Editing a nanobody against von Willebrand factor A domain-containing protein 5A-like

The target is von Willebrand factor A domain-containing protein 5A-like from Saccostrea, possibly a single domain of it.

Target sequence: SFSEESSSDEFDEELHEECCFETPIIPKPSGLKEEKRDQPMKMLKLIENQKFDGSWELTETISKILGKSQNEIKTSATIQDVNVWTTALAIAFLRKYFINQRDEWEMIEEKALKWLKTRNVEGKDVVQEATTFLST

Starting nanobody, numbered sequentially along the chain: QVQLVESGGGLVQAGGSLRLSCAASGSTSLISIDGWYRQAPGKERELVAAILVGSGSTYYADSVKGRFTISRDNAKNTVYLQMNSLKPEDTAVYYCAALLKDDIDLYWGQGTQVTVSS

The two are predicted to dock like this:
Amino acid sequence: SFSEESSSDEFDEELHEECCFETPIIPKPSGLKEEKRDQPMKMLKLIENQKFDGSWELTETISKILGKSQNEIKTSATIQDVNVWTTALAIAFLRKYFINQRDEWEMIEEKALKWLKTRNVEGKDVVQEATTFLST
Amino acid sequence: QVQLVESGGGLVQAGGSLRLSCAASGSTSLISIDGWYRQAPGKERELVAAILVGSGSTYYADSVKGRFTISRDNAKNTVYLQMNSLKPEDTAVYYCAALLKDDIDLYWGQGTQVTVSS
């Protein structure tokens, strides 16, 4: 009748998880990841993903760089074209986190702003909205 | 699952040259950007040079432009940093770093010391 006590084997699996994890100080292991958004190689990856026309598409890679989920980005766009919004977010991201490397992305920004104009969007307005969004 | 191993560091007099190597192993086909960072005592780690694997485009910090050259041997999955006209202010631990195509977190080597004496 109470042979459901055999389900306690599931709890053993959970307990093993906790006993094996310490907070390692990883001074020098090869391949250690670092999560900072302001790492310049992430800037380079964002730049690499700019389309020929100057825009950015929303992809899992871009959402990870921006630090927002794809769903968060889509819902914050509301009535705007997702690519317009993603492009504005990319510009805002560069300005916020990589202002000290502006020479590296200045032409990237110029190309993106020109693309936004072809979409009948004032770059200063949509990029300002994107800047506010990244601050939340 | 990428392992990065640096070599080539050492002691050199100002004006001299060194060549650093970083050999990658593991899921190396996923590497999209290789770079070299350095960290001097009391300072934050800074990007020195990077190379985009697909296009071959390169990036350099202003402090090393014209003196350092990054290159990559794609067949060996090895990235190099040729450092010429070295200055005492180039003294630092140099770290190889990689970004994978579908990952935004950096993979790091263990570092190699470069010391430039005056």

All structures and outcomes here are computed predictions, and none has been checked by experiment.

1. With I104A in CDR3, is binding to the target tightened or loosened? Prediction: seemingly neither. The binder's Ile104 rests against target Lys64 and Ile65. Alanine still reaches both in a shifted pose, and its backbone gains a hydrogen bond to target Lys42, while binder Ala97 meets target Met41. These additions may offset the smaller side chain. The template, meaning the best design so far, remains the starting nanobody.

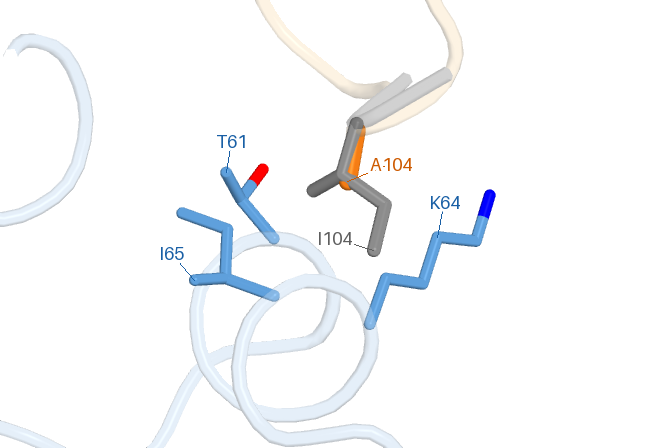
I104A near target Thr61, Lys64 and Ile65, with the old binder laid onto the new pose, the old side chain gray, the new one orange and target residues blue. Throughout, dashed lines are the polar contacts of just the one model drawn; the description keeps to bonds found in a majority of the models.

2. If we make S57Y in CDR2, do we lose affinity? Prediction: no, we gain it. The binder's Ser57 has no lasting contact with the target. Tyrosine lies against target Leu44 and hydrogen bonds to both the side chain and backbone of target Glu104, and binder Ile33 now touches target Glu48 too. A long ring with a polar tip probably suits this spot, where a hydrophobic residue neighbours an acidic one. S57Y joins the template.

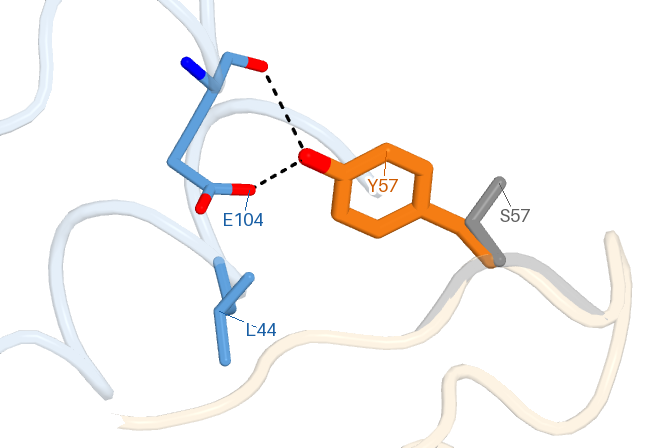
S57Y, shown with target Leu44 and Glu104.

3. I104V in CDR3: keep or toss, as far as binding goes? Prediction: toss; binding worsens. Valine touches target Lys64 and Ile65 just as isoleucine does, so the contacts do not explain the drop. Nor does size alone, since the still smaller alanine is tolerated in the starting nanobody.

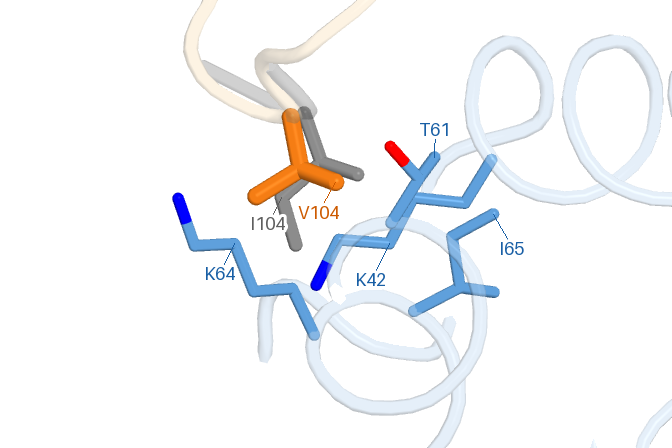
I104V, shown with target Lys42, Thr61, Lys64 and Ile65.

4. Does Y59K in CDR2 tighten or loosen binding? Prediction: it loosens it, by the look of it. The binder's Tyr59 spreads across target Pro40, Met43, Leu44 and Glu104. Lysine forms a salt bridge with Glu104 but gives up Pro40. The pose shifts, bringing binder Tyr37 and Trp108 to target Arg37, while the losses include a hydrogen bond from binder Tyr57 to target Glu104. The new charge pair apparently cannot replace a broad ring, and Tyr59 stays.

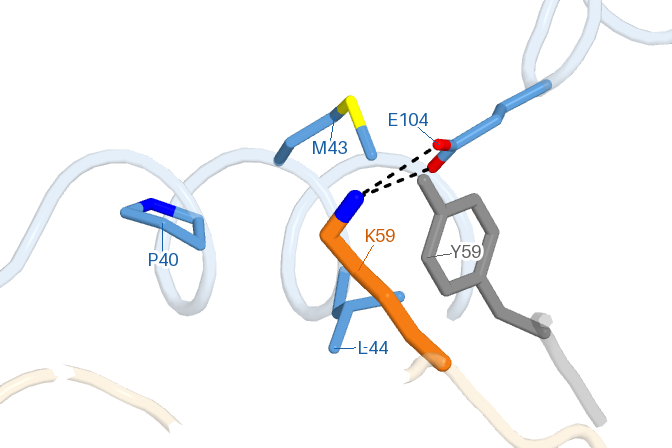
Y59K beside target Pro40, Met43, Leu44 and Glu104.

5. If we make I33L in CDR1, do we lose affinity? Prediction: yes, affinity falls steeply. The binder's Ile33 sits on a target helix, against Met41, Leu44, Lys45 and Glu48. Leucine keeps Met41 and Leu44 only, and neighbouring binder Ser32 loses its hydrogen bond to target Glu48. Leucine matches isoleucine in size and is similarly hydrophobic, so the position of the branch is probably what matters. Ile33 stays.

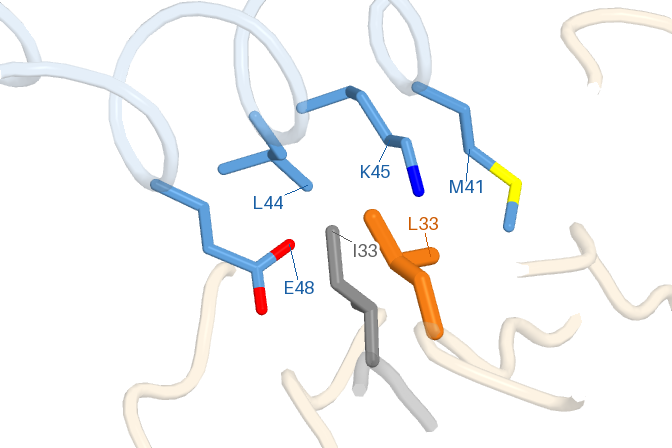
I33L beside target Met41, Leu44, Lys45 and Glu48.

6. S32W in CDR1: keep or toss? Prediction: toss; binding worsens greatly. In the template, the small hydroxyl side chain of Ser32 hydrogen bonds to target Lys45 and Glu48. The tryptophan variant cannot be placed on the target reliably, so its contacts are unknown. A plausible reading is that the bulky ring does not fit where serine makes close polar contacts.

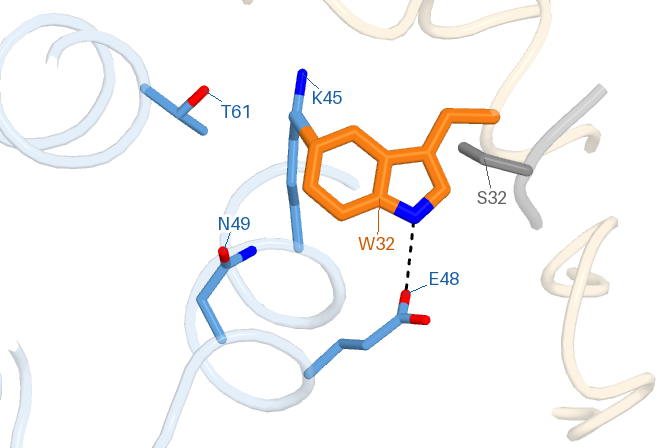
S32W, shown with target Lys45, Glu48, Asn49 and Thr61.

7. With I33R in CDR1, is binding tightened or loosened? Prediction: much loosened, by the look of it. The edit removes the isoleucine that fits against target Met41, Leu44, Lys45 and Glu48, and no trustworthy pose emerges. Arginine could in principle pair with Glu48, but a long, positive side chain probably sits badly on a partly hydrophobic patch beside Lys45. The template is unchanged.

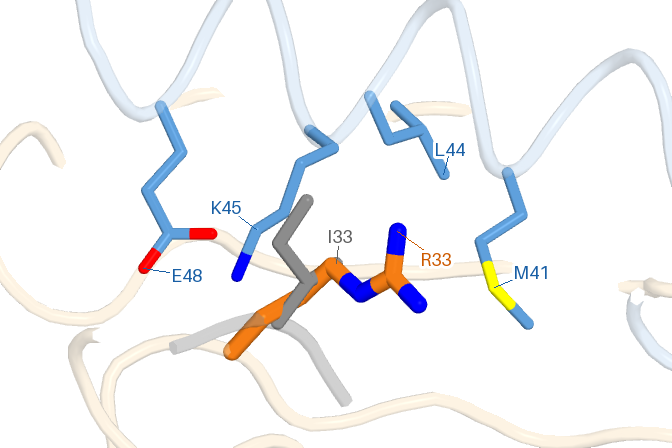
I33R, shown with target Met41, Leu44, Lys45 and Glu48.

8. If we make Y57K in CDR2, do we lose affinity? Prediction: yes, affinity falls. Lysine makes a salt bridge with target Glu104 in place of tyrosine's hydrogen bonds to that residue and its contact with target Leu44. The pose moves, and binder Ile33 parts from target Glu48. As at binder position 59, complementary charge seems worth less than what tyrosine supplies, so Tyr57 stays.

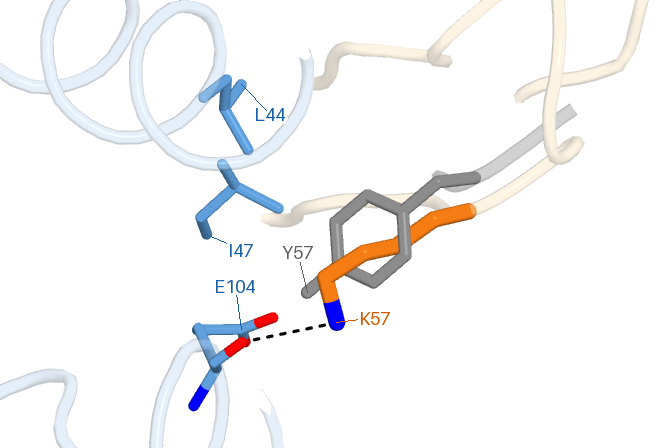
Y57K beside target Leu44, Ile47 and Glu104.

9. Y59L in CDR2: keep or toss? Prediction: toss; binding worsens. Leucine retains tyrosine's contacts with target Met43, Leu44 and Glu104 but misses Pro40. As the pose shifts, binder Lys65 loses its salt bridge to target Glu104, binder Ile33 leaves target Glu48, and binder Trp108 leaves target Leu32. Both replacements for Tyr59 give up Pro40, which suggests that the ring's reach matters and hydrophobicity alone is not enough.

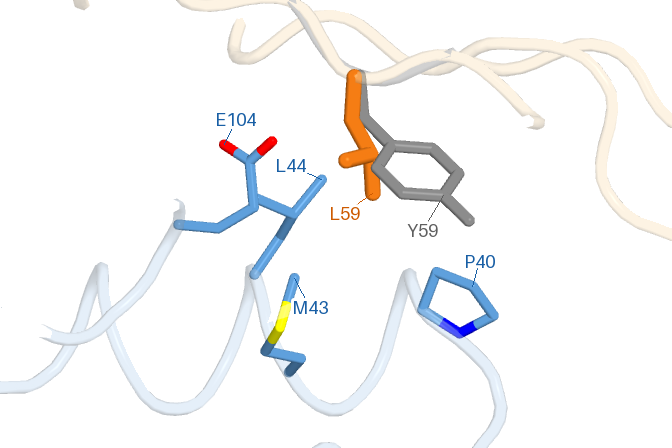
Y59L beside target Pro40, Met43, Leu44 and Glu104.

10. Does L106R in CDR3 tighten or loosen binding? Prediction: it appears to loosen it. The template's Leu106 leans on target Met41, whereas arginine finds no stable partner. The pose changes, separating binder Arg45 from target Pro29 and binder Trp108 from target Leu32. The likely cost is a hydrophobic contact surrendered with no salt bridge in return. Leu106 stays.

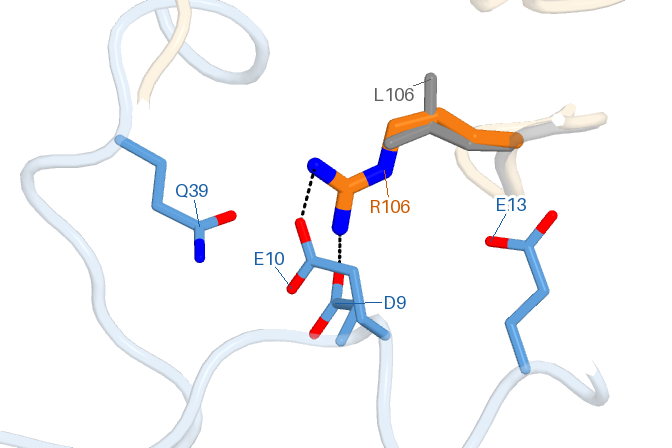
L106R, shown with target Asp9, Glu10, Glu13 and Gln39.

11. If we make D34E in CDR1, do we lose affinity? Prediction: no, affinity is roughly kept. Although binder Asp34 directly follows the sensitive Ile33, it has no consistent contact with the target, and neither does glutamate. Lengthening the side chain while preserving its charge probably changes little that the target encounters. The template retains Asp34.

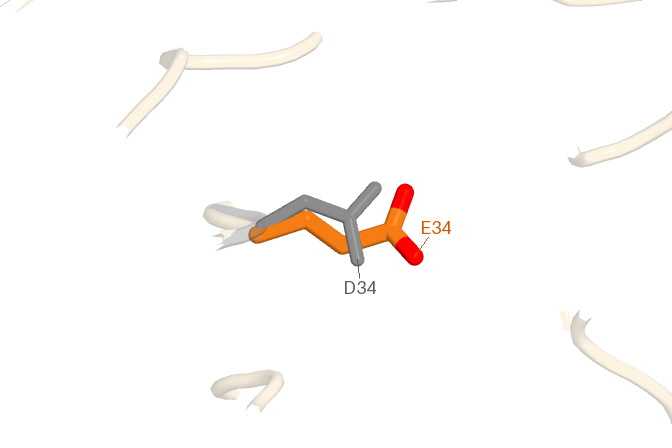
D34E, with no target residue near enough to be drawn.

12. I33N in CDR1: keep or toss? Prediction: toss; binding worsens sharply. Asparagine only grazes target Met41 and Lys45 and loses isoleucine's contacts with Leu44 and Glu48. The pose shifts, binder Ser32 no longer bonds to target Glu48, and binder Arg45 leaves target Pro29. Together with the leucine and arginine variants, this suggests that the site needs both the hydrophobic character and the shape of isoleucine.

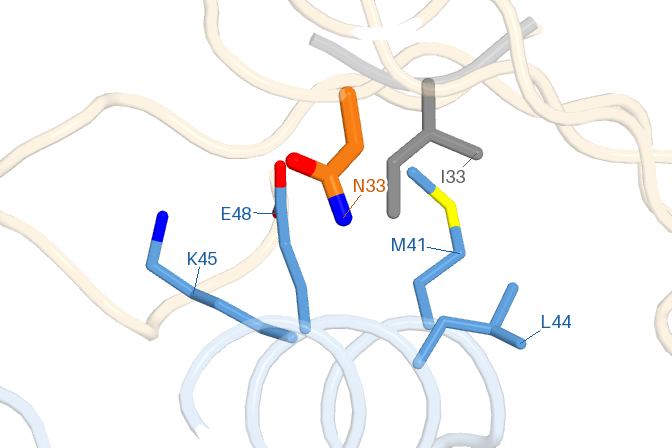
I33N beside target Met41, Leu44, Lys45 and Glu48.

13. With L99S in CDR3, is binding tightened or loosened? Prediction: tightened, by the look of it. The binder's Leu99 presses against target Met41 and Lys45. Serine instead hydrogen bonds to Lys45, and in the shifted pose the backbone of binder Asp103 does so too. Binder Ser32 gives up its own bond to that lysine, and binder Arg45 and Trp108 leave target Pro29 and Leu32. A small polar residue may let CDR3 gather more closely around the lysine's charged tip. L99S joins S57Y in the template.

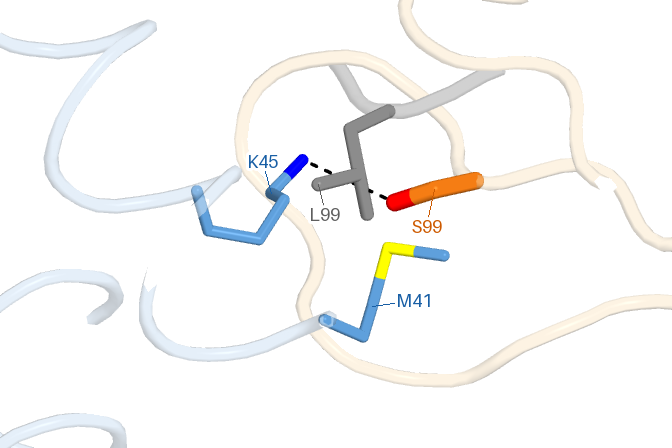
L99S beside target Met41 and Lys45.

14. If we make S99D in CDR3, do we lose affinity? Prediction: yes, affinity falls. Aspartate lies against target Lys45 and replaces serine's hydrogen bond with a salt bridge. However, the pose shifts and the backbone of binder Leu100 loses its bond to the same lysine. Binder Ser32 also loses its bond to target Glu48, and binder Tyr57 lifts off target Leu44. The salt bridge seems to disturb more than it adds, and Ser99 stays.

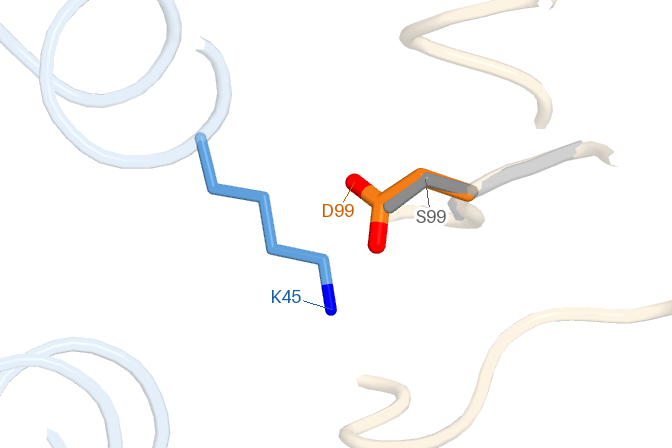
S99D, shown with target Lys45.

15. L52F in CDR2: keep or toss? Prediction: either; binding is about the same. The binder's Leu52 touches target Leu44 and Glu48, and the larger phenylalanine reaches Ile47 as well. In the adjusted pose, target Lys45 gains contact with binder Ile104 but loses binder Ile33, while binder Tyr57 loses target Leu44 and its bond to the backbone of target Glu104. The gains and losses appear to cancel. The template retains Leu52.

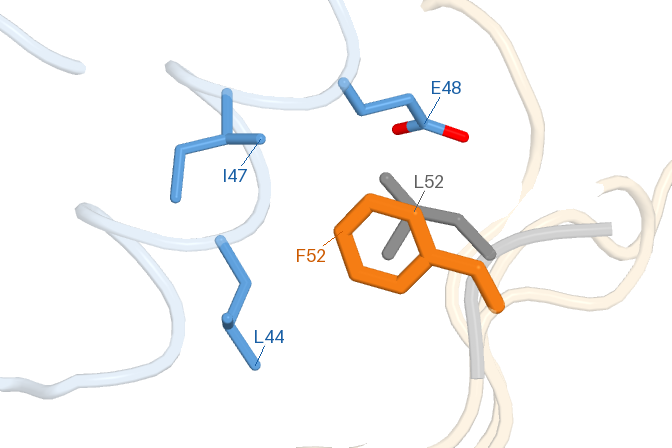
L52F beside target Leu44, Ile47 and Glu48.

16. With S32Y in CDR1, is binding tightened or loosened? Prediction: greatly loosened, it seems. Tyrosine rests against target Glu48, where serine makes a hydrogen bond. The pose shifts and binder Ile33 comes away from Glu48. Target Lys45 gains a bond to the backbone of binder Ile104 but loses those to binder Ser99 and the Leu100 backbone. With tryptophan also faring badly, position 32 probably has too little room for a large ring. Ser32 stays.

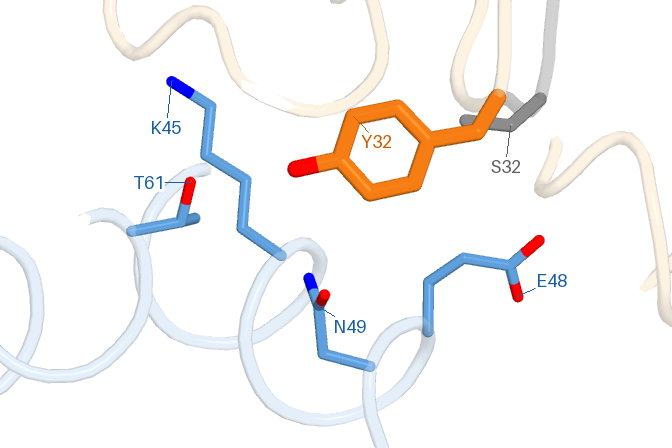
S32Y, shown with target Lys45, Glu48, Asn49 and Thr61.

The best design overall is S57Y+L99S. It is predicted to bind far better than the starting nanobody, and its interface is modelled with confidence.

Final sequence: QVQLVESGGGLVQAGGSLRLSCAASGSTSLISIDGWYRQAPGKERELVAAILVGSGYTYYADSVKGRFTISRDNAKNTVYLQMNSLKPEDTAVYYCAASLKDDIDLYWGQGTQVTVSS

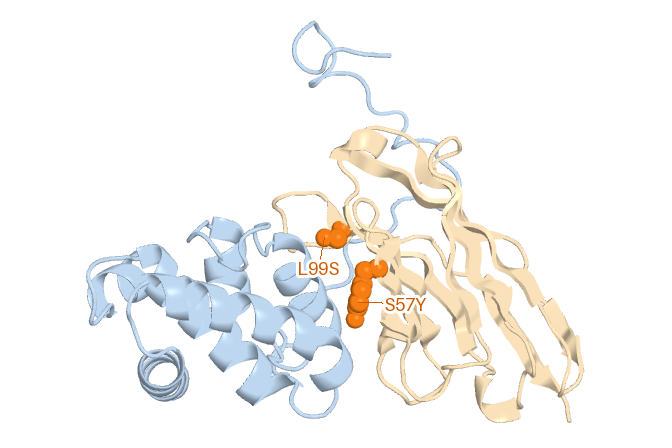
The whole final complex, with the target pale blue, the binder pale orange and the side chains changed by S57Y+L99S as orange spheres.

The predictions favor a binder that covers the target's helical stretch from Pro40 to Glu48 with well-fitted hydrophobic side chains. Isoleucine is strongly preferred at binder position 33, and leucine is preferred to arginine at 106, against target Met41. Binder Tyr37 and Leu47 also cover Met41, though neither is varied here. Position 52 accepts leucine or phenylalanine, and position 104, against target Lys64 and Ile65, tolerates alanine but fares worse with valine for no evident reason.

Around target Lys45 and Glu48, the predictions favor small hydrogen-bonding residues: serine at binder positions 32 and 99, supported by the CDR3 backbone at Leu100 and Asp103. Toward target Leu44 and Glu104, they favor tyrosine at binder positions 57 and 59, alongside the salt bridge from binder Lys65. They argue against large rings at 32, against even a close substitute for Ile33, and against trading the tyrosines or Ser99 for a charged residue simply because the target offers the opposite charge nearby.